User: The target is a MoaD family protein from Halobacteria, and the antibody covers a face of it made of strand residues, a loop rich in lysine, arginine and histidine, and the glycine-ended tail. MoaD proteins are small, ubiquitin-like sulfur carriers in molybdenum cofactor synthesis. Here are the sequences, with each chain numbered sequentially.
Target: MEIECVFFGPIQEATGTKATALTIEPGTTVAELITDLTAEYEGLEERLLTDSGEIRDSLVFTVNKRHIRHLEGEATELSDGDTVRITTSIQGG
Starting antibody, heavy and light variable domains: VH: QVQLKESGPGLVAPSQSLSITCTVSGFSITSYNGNWVRQPPEKGLEWLGMISRGGTTSYNSALKSRLSITKDNSKSQVFLKMNSLQTDDTARYYCAMSTPFGVDYYWGQGTLVTVSA VL: NIMMTQSPSSLAVSAGEKVTMSCKSSQSLFYEGIESDLLAWYQQKPGQSPKLLIYWAENRISGVPDRFTGSGSGTDFTLTINSVQTEDLAVYYCHQTYIGQTFGGGTKLEIK

Predicted starting complex, target first:
Amino acid sequence: MEIECVFFGPIQEATGTKATALTIEPGTTVAELITDLTAEYEGLEERLLTDSGEIRDSLVFTVNKRHIRHLEGEATELSDGDTVRITTSIQGG
Amino acid sequence: QVQLKESGPGLVAPSQSLSITCTVSGFSITSYNGNWVRQPPEKGLEWLGMISRGGTTSYNSALKSRLSITKDNSKSQVFLKMNSLQTDDTARYYCAMSTPFGVDYYWGQGTLVTVSA
Amino acid sequence: NIMMTQSPSSLAVSAGEKVTMSCKSSQSLFYEGIESDLLAWYQQKPGQSPKLLIYWAENRISGVPDRFTGSGSGTDFTLTINSVQTEDLAVYYCHQTYIGQTFGGGTKLEIK
Repeated sequence: MEIECVFFGPIQEATGTKATALTIEPGTTVAELITDLTAEYEGLEERLLTDSGEIRDSLVFTVNKRHIRHLEGEATELSDGDTVRITTSIQGG
Repeated sequence: QVQLKESGPGLVAPSQSLSITCTVSGFSITSYNGNWVRQPPEKGLEWLGMISRGGTTSYNSALKSRLSITKDNSKSQVFLKMNSLQTDDTARYYCAMSTPFGVDYYWGQGTLVTVSA
Repeated sequence: NIMMTQSPSSLAVSAGEKVTMSCKSSQSLFYEGIESDLLAWYQQKPGQSPKLLIYWAENRISGVPDRFTGSGSGTDFTLTINSVQTEDLAVYYCHQTYIGQTFGGGTKLEIK
């Protein structure tokens, strides 16, 4: 199945691109997507994950404009045609 | 369990200063913005200001000259100081911890502050 | 500062009725960095702290009933309750976080 990842701010700087399309297995989770993205883009891991391998609390990670904290978090399953948007807060609000 | 607890003086004389402490448990305050919001009896909510996760402050422009917000990450505490109180500053004062871009908010129960001569 | 104007200031309806309430901002709340409007809706029941219902104009917080719908963009926003329940008695506030933060004046919902 195919999804699109869109990157903003410091995340876009780390990937060097605004967006990329990915082919993923049915049932792929956000956690597995992060593994794929950090393998593809050097320097991205430290922007997305803590030293213990957890998603940073300041990260804004959405599936179809819904923040994963209000879905299943890292366990959120992706579907064909999903748009994933990733940024981190650079403003105080 | 995320919990926020405001602790303040209850009663303040006019022209004096208010200090309120918000103690946070259940998550690290270094990842969230600390907000102060007040509500006068039978009236609406008024945002006072915030301290960002990185320590930058922002204040309600109408009140900015009287406000100071600080925090102590090691104690998991956020502080509000407000100067020159008058009777119309009587309100319930809430702390609230917010995520980046306002995706979620965690509220305390608020503490009542009465300004009375 | 961004001004937030809510209307009506109060209304009373019977359980099961549909209600809408309006929130208008003095400038656009759309933030291109997340491609969303930085507008939230809160519910405050009597004697309780505010509770976030809707973030980014239209997204329900986990556990919020689907009878609550946020809509609108730019400067004009609406909260709709499709079939009001007795437990929905509250004051509803809109809240912008685009520049500083501003709450609207509130809409008080009463159930008859």
What holds the two together at the start?

Reply: Everything here is computed, not measured: the structures are predicted, and each outcome reflects how favorably a structure prediction model rates that variant's interface. In the starting model, the heavy chain lies over the target's Asp57, Ser58, Val60 and Ser89, and its Asp104 forms a salt bridge with the target's Arg69. The light chain covers the target's Phe8, Thr62, Arg85 and the loop from Lys65 to His70. Its Glu35 pairs with the target's Arg85, and its Tyr55 hydrogen-bonds to the backbone of the target's His67.

User: The first trial joins heavy Ser52Thr + light Trp56Glu. Heavy Ser52 rests against the target's Gly92, and light Trp56 lies on the target's Val60 and Thr62. Is the pair a neutral change as far as predicted binding goes?

Reply: No, it's predicted to be strongly detrimental, so the start remains the best design so far. The model gives no reliable placement for either new residue. Glutamate offers charge where tryptophan offered a broad nonpolar surface, which may be part of the problem, but the trial can't separate the two edits.

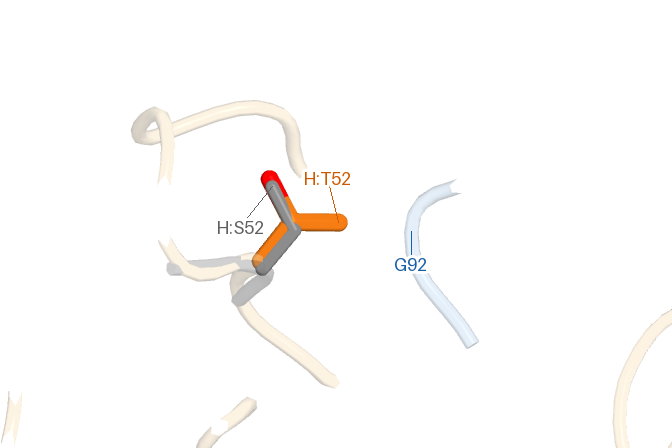
Heavy Ser52Thr laid onto the earlier design's pose near the target's Gly92, with the old side chain gray, the new one orange and the target blue. Dashes in these pictures mark polar contacts in a single prediction; only those that persist from model to model count as bonds in the text.

User: Next is light Ile34Val + light Tyr55Leu. Light Ile34 only grazes the target's Thr87. Light Tyr55 hydrogen-bonds to the backbone of His67 and lies against His67 and His70, all on the target. Would this be a step backward in predicted binding?

Reply: Yes, predicted binding worsens by a large margin, and the edits are dropped. Neither new residue is placed reliably. Leucine has no hydroxyl group, so it can't replace tyrosine's side-chain hydrogen bond. That is a plausible reason, though Ile34Val came along too.

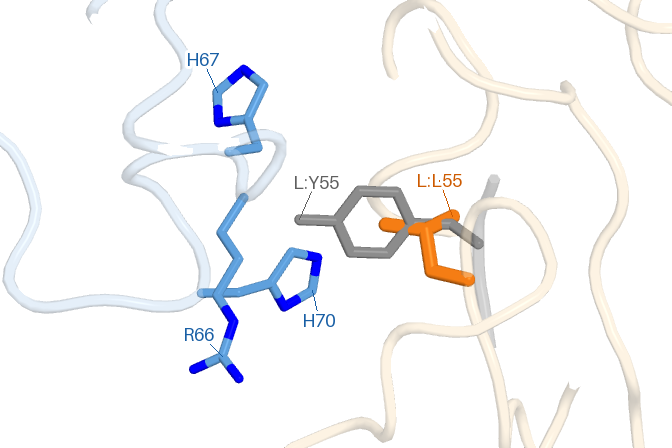
Light Tyr55Leu, with the target's Arg66, His67 and His70.

User: Now light Glu32Tyr alone. Light Glu32 sits in the first light-chain loop, at the fringe of the target's Phe8. True or false: this variant is predicted to bind the target less tightly than the best design so far does.

Reply: False; predicted binding is roughly equal, and the start is kept. Tyr32 also just reaches the edge of Phe8. Two hydrogen bonds elsewhere disappear from the model: heavy Arg53 to the backbone of the target's Ser89, and light Ser62 to the backbone of its His70. The small role of this side chain probably explains the tolerance.

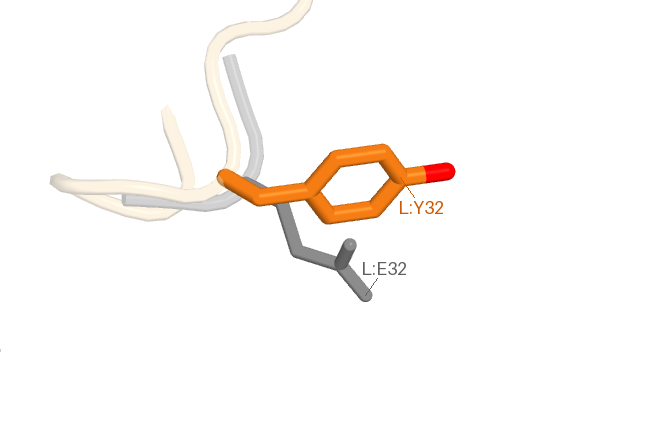
Light Glu32Tyr, where no target residue is close enough to be drawn.

User: The following trial is heavy Met50Gln + light Tyr55Gly. Heavy Met50 makes only slight contact with the target's Gly92, while light Tyr55 still has its hydrogen bond and packing at the target's His67 and His70. Is this pair neutral for predicted binding?

Reply: No, it's predicted to be detrimental, and heavily so; the start stands. Again neither new residue has a dependable position. Glycine has no side chain to supply tyrosine's contacts, which likely matters, but the share due to Met50Gln is unknown.

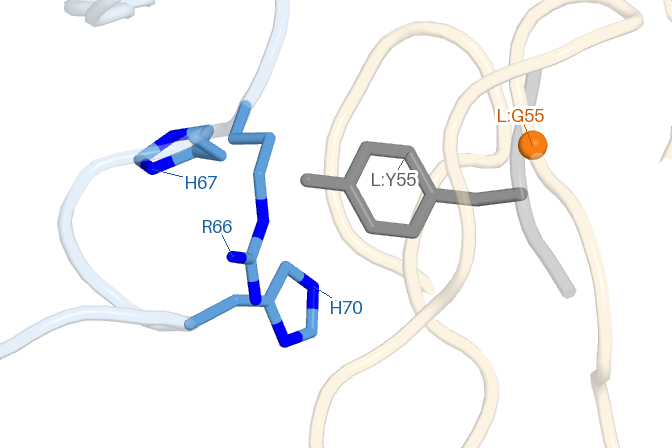
Light Tyr55Gly, with the target's Arg66, His67 and His70.

User: What about heavy Pro100Ala? Heavy Pro100, in the third heavy-chain loop, lies against the target's Ser58 and Ser89. Would the edit be a step backward in predicted binding?

Reply: No, the prediction is more like standing still, and the edit isn't carried forward. Ala100 keeps only a light touch on Ser89. Heavy Arg53 now hydrogen-bonds to the backbone of the target's Asp57 instead of that of Ser89, and light Ser62 loses a hydrogen bond to His70. The proline's extra packing seems to be worth little here.

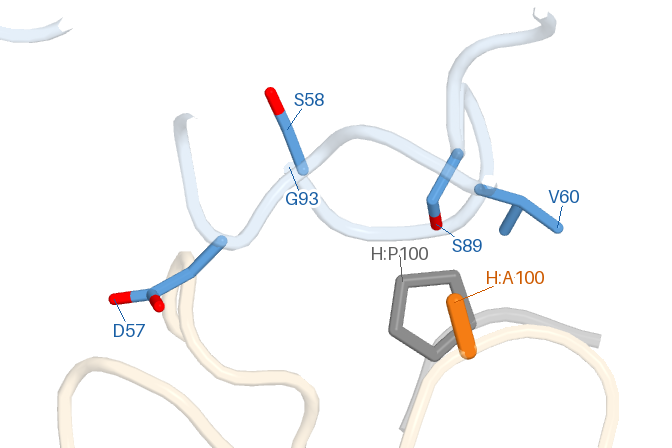
Heavy Pro100Ala, with the target's Asp57, Ser58, Val60, Ser89 and Gly93.

User: Then light Gly33Ser. Light Gly33 is in the first light-chain loop and comes only marginally near the target's Phe8 and Thr87. True or false: the variant is predicted to bind less tightly than the best design so far.

Reply: False; it is predicted to bind more tightly, a plain gain, and becomes the best design so far. Ser33 now packs against Phe8. The model also loses heavy Arg53's hydrogen bond to the backbone of Ser89 and light Ser62's to His70, so the gain isn't a matter of more hydrogen bonds. A small side chain filling in where glycine had none is the likely benefit.

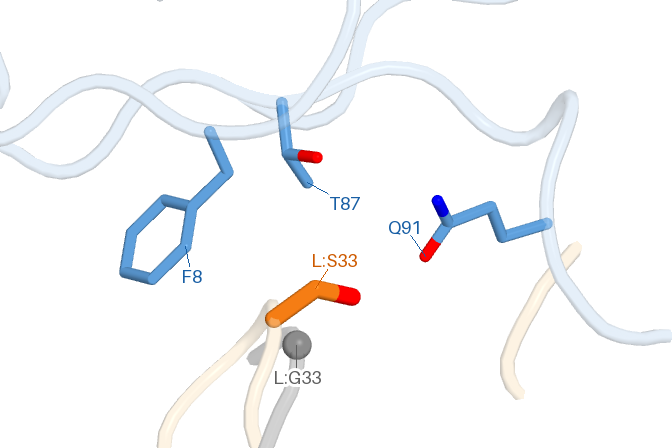
Light Gly33Ser, with the target's Phe8, Thr87 and Gln91.

User: With Ser33 in place, the next edit is light Asn59Tyr. The side chain of light Asn59 hydrogen-bonds to the backbone of the target's Lys65. Is the swap neutral for predicted binding?

Reply: No, it's predicted to be detrimental, by a large margin, and Asn59 stays. Tyr59 has no reliable placement, so the contacts can't show what fails. Tyrosine is much larger than asparagine and may not fit in its place.

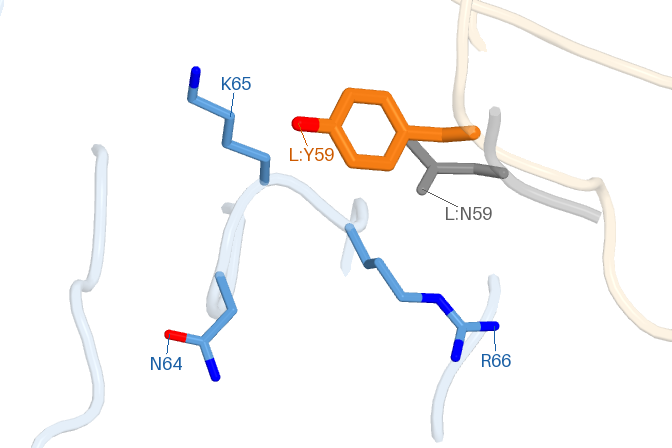
Light Asn59Tyr, with the target's Asn64, Lys65 and Arg66.

User: Light Ile61Gly follows. Light Ile61, in the second light-chain loop, packs on the target's His70. Would this be a step backward in predicted binding?

Reply: Yes, predicted binding worsens plainly, and Ile61 is kept. Gly61 scarcely meets His70. Light Trp56 gains packing on the target's His67, and light Ser62 gains a backbone hydrogen bond to His70, but Ser33 loses Phe8 and light Glu35 loses a backbone hydrogen bond to Lys65. Removing the nonpolar side chain over His70 is the simplest explanation.

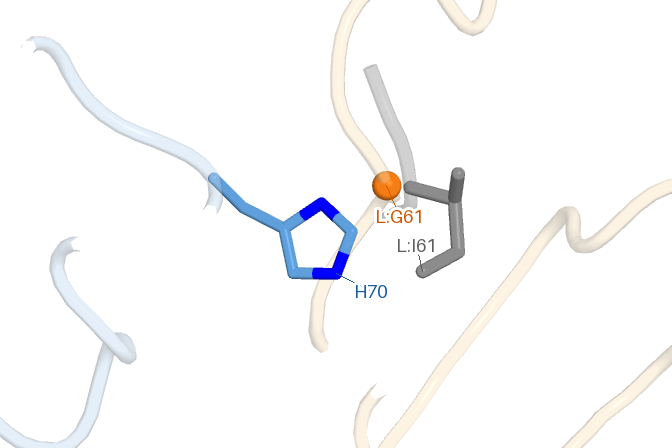
Light Ile61Gly, with the target's His70.

User: The next trial returns to the third heavy-chain loop with heavy Thr99Leu + heavy Phe101Met. Heavy Thr99 packs on the target's Arg69, and heavy Phe101 on its Val60 and Ser89. True or false: the variant is predicted to bind less tightly than the best design so far.

Reply: False; it is predicted to bind much more tightly, and both edits are carried forward. Leu99 still packs on Arg69, while Met101 gives up Val60 and covers Ser89 and Ile90. The light chain gains as well: Tyr31 reaches Ile90, Ser33 reaches Thr87 and Trp56 reaches His67. Heavy Arg53 loses its packing on Ser58. Added nonpolar contact near Ile90 may help, but the edits weren't tried apart, so neither can claim the gain.

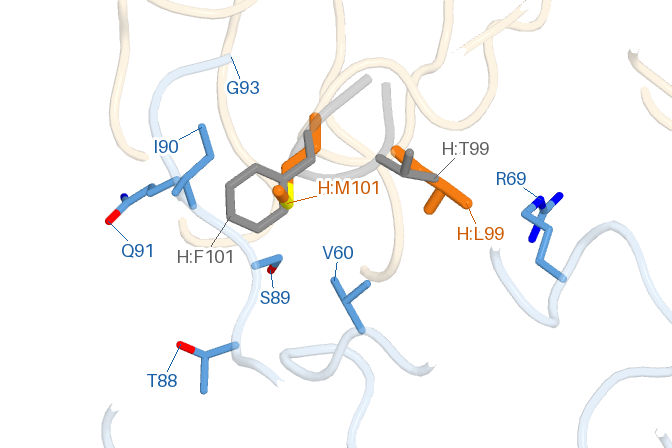
Heavy Phe101Met and Thr99Leu, with the target's Val60, Arg69, Thr88, Ser89, Ile90, Gln91 and Gly93.

User: On that new background comes heavy Tyr32Leu. Heavy Tyr32, in the first heavy-chain loop, hydrogen-bonds to the target's Arg69. Is losing the tyrosine neutral for predicted binding?

Reply: No, it's predicted to be detrimental, a plain loss, so Tyr32 stays. Leu32 has no steady contact with the target. Heavy Asn33 picks up a hydrogen bond to the target's Gln91 and heavy Pro100 packs there, but Met101 lets go of Ile90. Leucine's side chain can't hydrogen-bond to Arg69, which probably accounts for some of the loss.

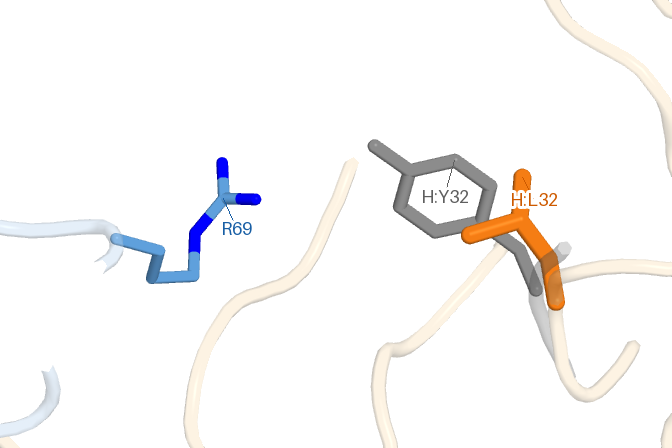
Heavy Tyr32Leu, with the target's Arg69.

User: Light Tyr55 is up again, this time as light Tyr55Trp with no second edit. It still hydrogen-bonds to the backbone of the target's His67 and packs on His67 and His70. Would tryptophan be a step backward in predicted binding?

Reply: Yes, predicted binding worsens by a large margin, and Tyr55 stays. Trp55 does pack on Arg66, His67 and His70, and light Glu35 gains a salt bridge with Lys65, while Ser33 gains a hydrogen bond to Thr87. Yet the hydrogen bond to His67 is gone, along with light Asn59's to Lys65, light Ile61's packing on His70 and heavy Asp104's on Arg69. Aromatic bulk alone evidently isn't enough in the model; the missing hydroxyl, the larger size or both could be to blame.

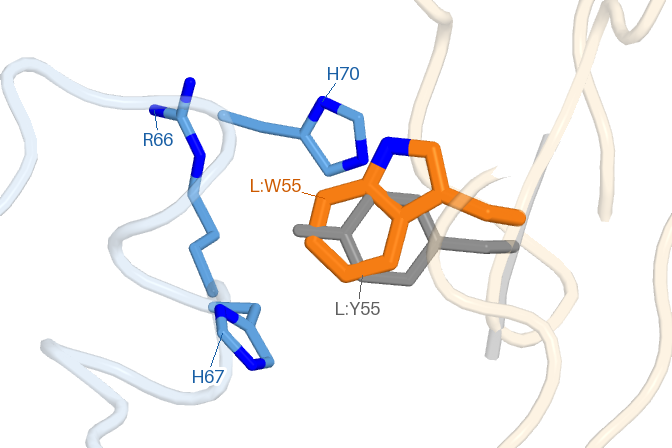
Light Tyr55Trp, with the target's Arg66, His67 and His70.

User: Now heavy Arg53Ile. In the best design so far, heavy Arg53 packs on the target's Asp57, hydrogen-bonds to its backbone and also hydrogen-bonds to Ser89. True or false: the variant is predicted to bind less tightly.

Reply: False; predicted binding is roughly equal, and the arginine is kept. Ile53 makes no steady contact with the target, so the listed contacts alone would have suggested a loss. Arg53's hydrogen bonds also shift between models, which hints that they add little.

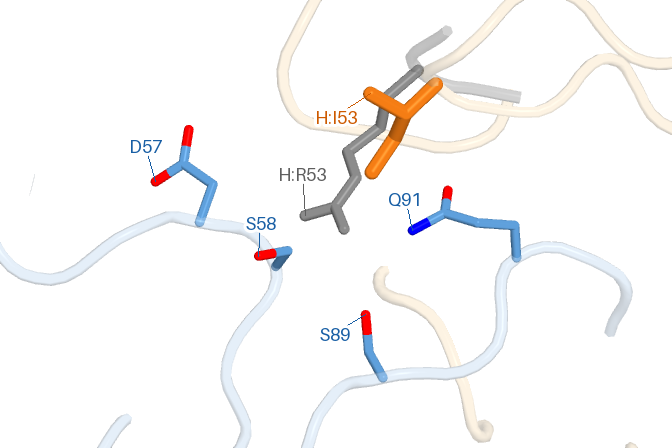
Heavy Arg53Ile, with the target's Asp57, Ser58, Ser89 and Gln91.

User: Next, heavy Asp104Pro. Heavy Asp104 packs on the target's Arg69 and His70 and forms a salt bridge with Arg69. Is this a neutral change for predicted binding?

Reply: No, it's predicted to be strongly detrimental, and Asp104 stays. Pro104 has no steady contact with the target. Heavy Val103 loses His67 and its backbone hydrogen bond to His70, and heavy Tyr106 loses its hydrogen bond to Arg69. New contacts from Arg53, Pro100 and Met101 don't make up for it. Proline carries no charge to pair with Arg69, the likeliest root of the loss.

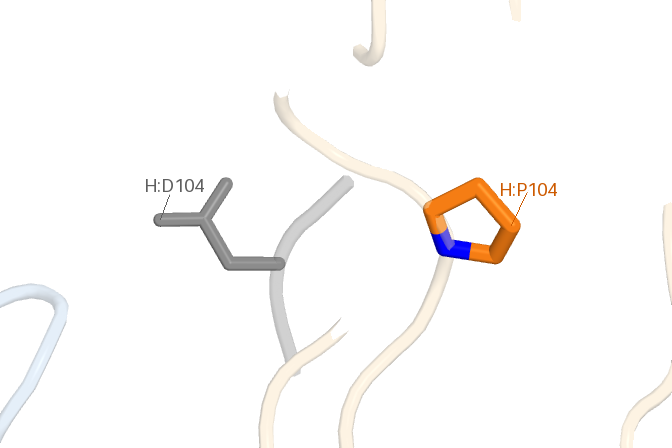
Heavy Asp104Pro, with the old binder laid onto the new pose and no target residue close enough to be drawn.

User: Light Glu35Asp is subtler. Light Glu35, in the first light-chain loop, forms a salt bridge with the target's Arg85. Would shortening it be a step backward in predicted binding?

Reply: No, a step forward: predicted binding plainly improves, and Asp35 joins the best design so far. It packs on both Lys65 and Arg85, and its salt bridge is now with Lys65. Light Glu32 gains a backbone hydrogen bond to Arg85, and light Gln101 packs on Gly93, while heavy Arg53 loses its hydrogen bond to Ser89. The shorter acid keeps its negative charge and seems to sit better between two positive residues.

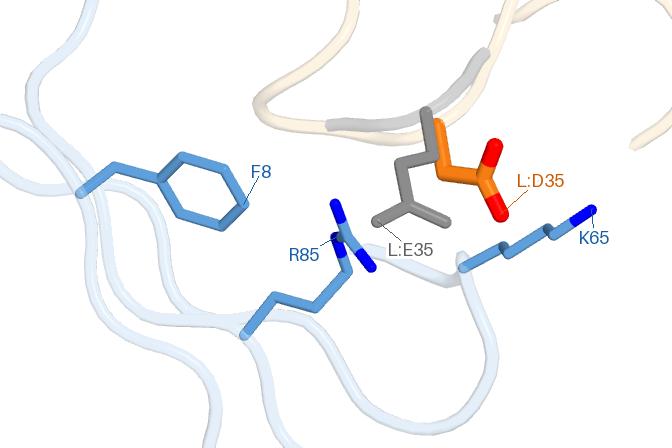
Light Glu35Asp, with the target's Phe8, Lys65 and Arg85.

User: Light Ile61 is tried again, as light Ile61Met. It still packs on the target's His70. True or false: this variant is predicted to bind less tightly than the best design so far.

Reply: False; predicted binding is roughly equal, and isoleucine is kept. Met61 packs on His70 as well. Both side chains are nonpolar and of similar bulk, which fits the lack of change.

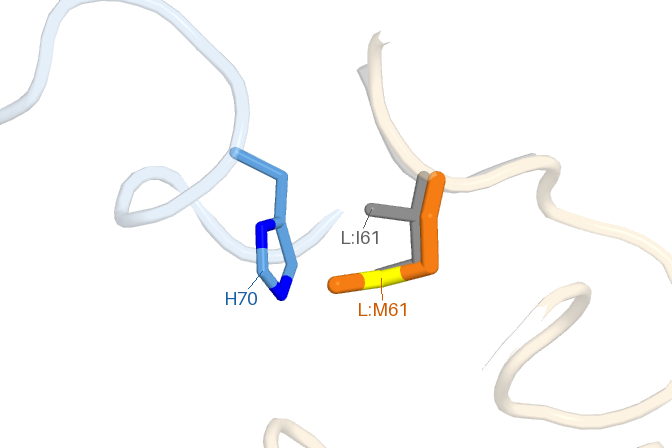
Light Ile61Met, with the target's His70.

User: And heavy Val103Leu + light Thr97Leu? Heavy Val103 packs on the target's His67 and makes a backbone hydrogen bond to His70, while light Thr97 packs on Gly93. Is the pair neutral for predicted binding?

Reply: No, it's predicted to be detrimental, a plain loss, and neither edit is kept. Both leucines preserve the contacts of the residues they replace. Light Trp56 gains Val60, but heavy Asp104 and light Ile61 lose packing on His70, and light Tyr55 loses it on His67. The extra bulk may disturb these neighbors, though which leucine matters is unresolved.

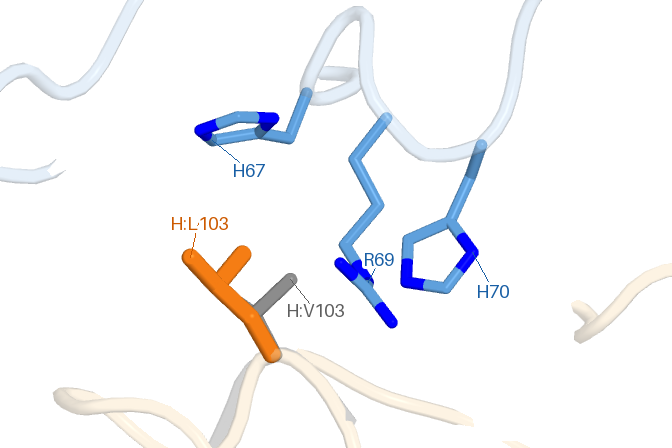
Heavy Val103Leu, with the target's His67, Arg69 and His70.

User: Which design comes out on top, and what does it carry?

Reply: The overall best carries light Gly33Ser, heavy Thr99Leu + Phe101Met and light Glu35Asp. It is predicted to bind far better than the start, with a confidently modelled interface, though whether it really binds is unknown.
Final antibody, heavy and light variable domains: VH: QVQLKESGPGLVAPSQSLSITCTVSGFSITSYNGNWVRQPPEKGLEWLGMISRGGTTSYNSALKSRLSITKDNSKSQVFLKMNSLQTDDTARYYCAMSLPMGVDYYWGQGTLVTVSA VL: NIMMTQSPSSLAVSAGEKVTMSCKSSQSLFYESIDSDLLAWYQQKPGQSPKLLIYWAENRISGVPDRFTGSGSGTDFTLTINSVQTEDLAVYYCHQTYIGQTFGGGTKLEIK

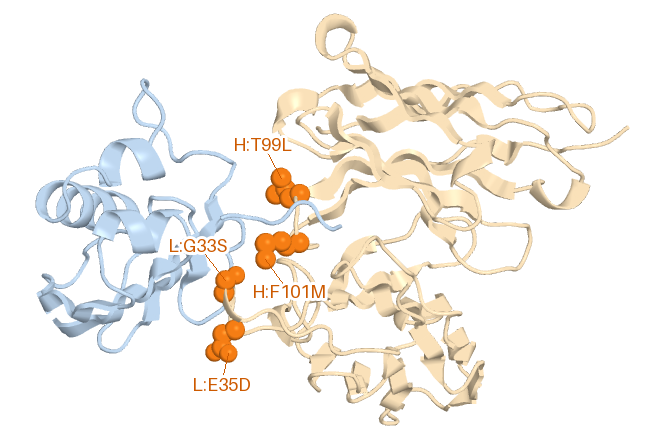
The whole final complex, with the target pale blue, the binder pale orange and the side chains that differ from the start shown as orange spheres.

User: So what does this target want from a binder?

Reply: The predictions favor acids facing its basic patch: heavy Asp104 for Arg69, and a short acid at light 35 between Lys65 and Arg85. They favor tyrosine at light 55, where leucine, glycine and tryptophan all fare much worse, although only tryptophan was tested alone. Heavy Tyr32 is worth keeping for its hydrogen bond to Arg69, and light Asn59 for its bond to the Lys65 backbone.

Light 61 needs a nonpolar side chain over His70; isoleucine and methionine serve equally, glycine doesn't. A small serine at light 33 suits the surface by Phe8 and Thr87. Leucine at heavy 99 and methionine at heavy 101 are favored as a pair, beside Arg69 and Ser89–Ile90.

Heavy 53, heavy 100 and light 32 tolerate the single changes tried, so they look like poor places to seek large gains. What to avoid is uncharged proline at heavy 104 and tyrosine at light 59. More tentatively, since the edits came in pairs, avoid an acid in place of light Trp56, and added bulk at heavy 103 and light 97 together.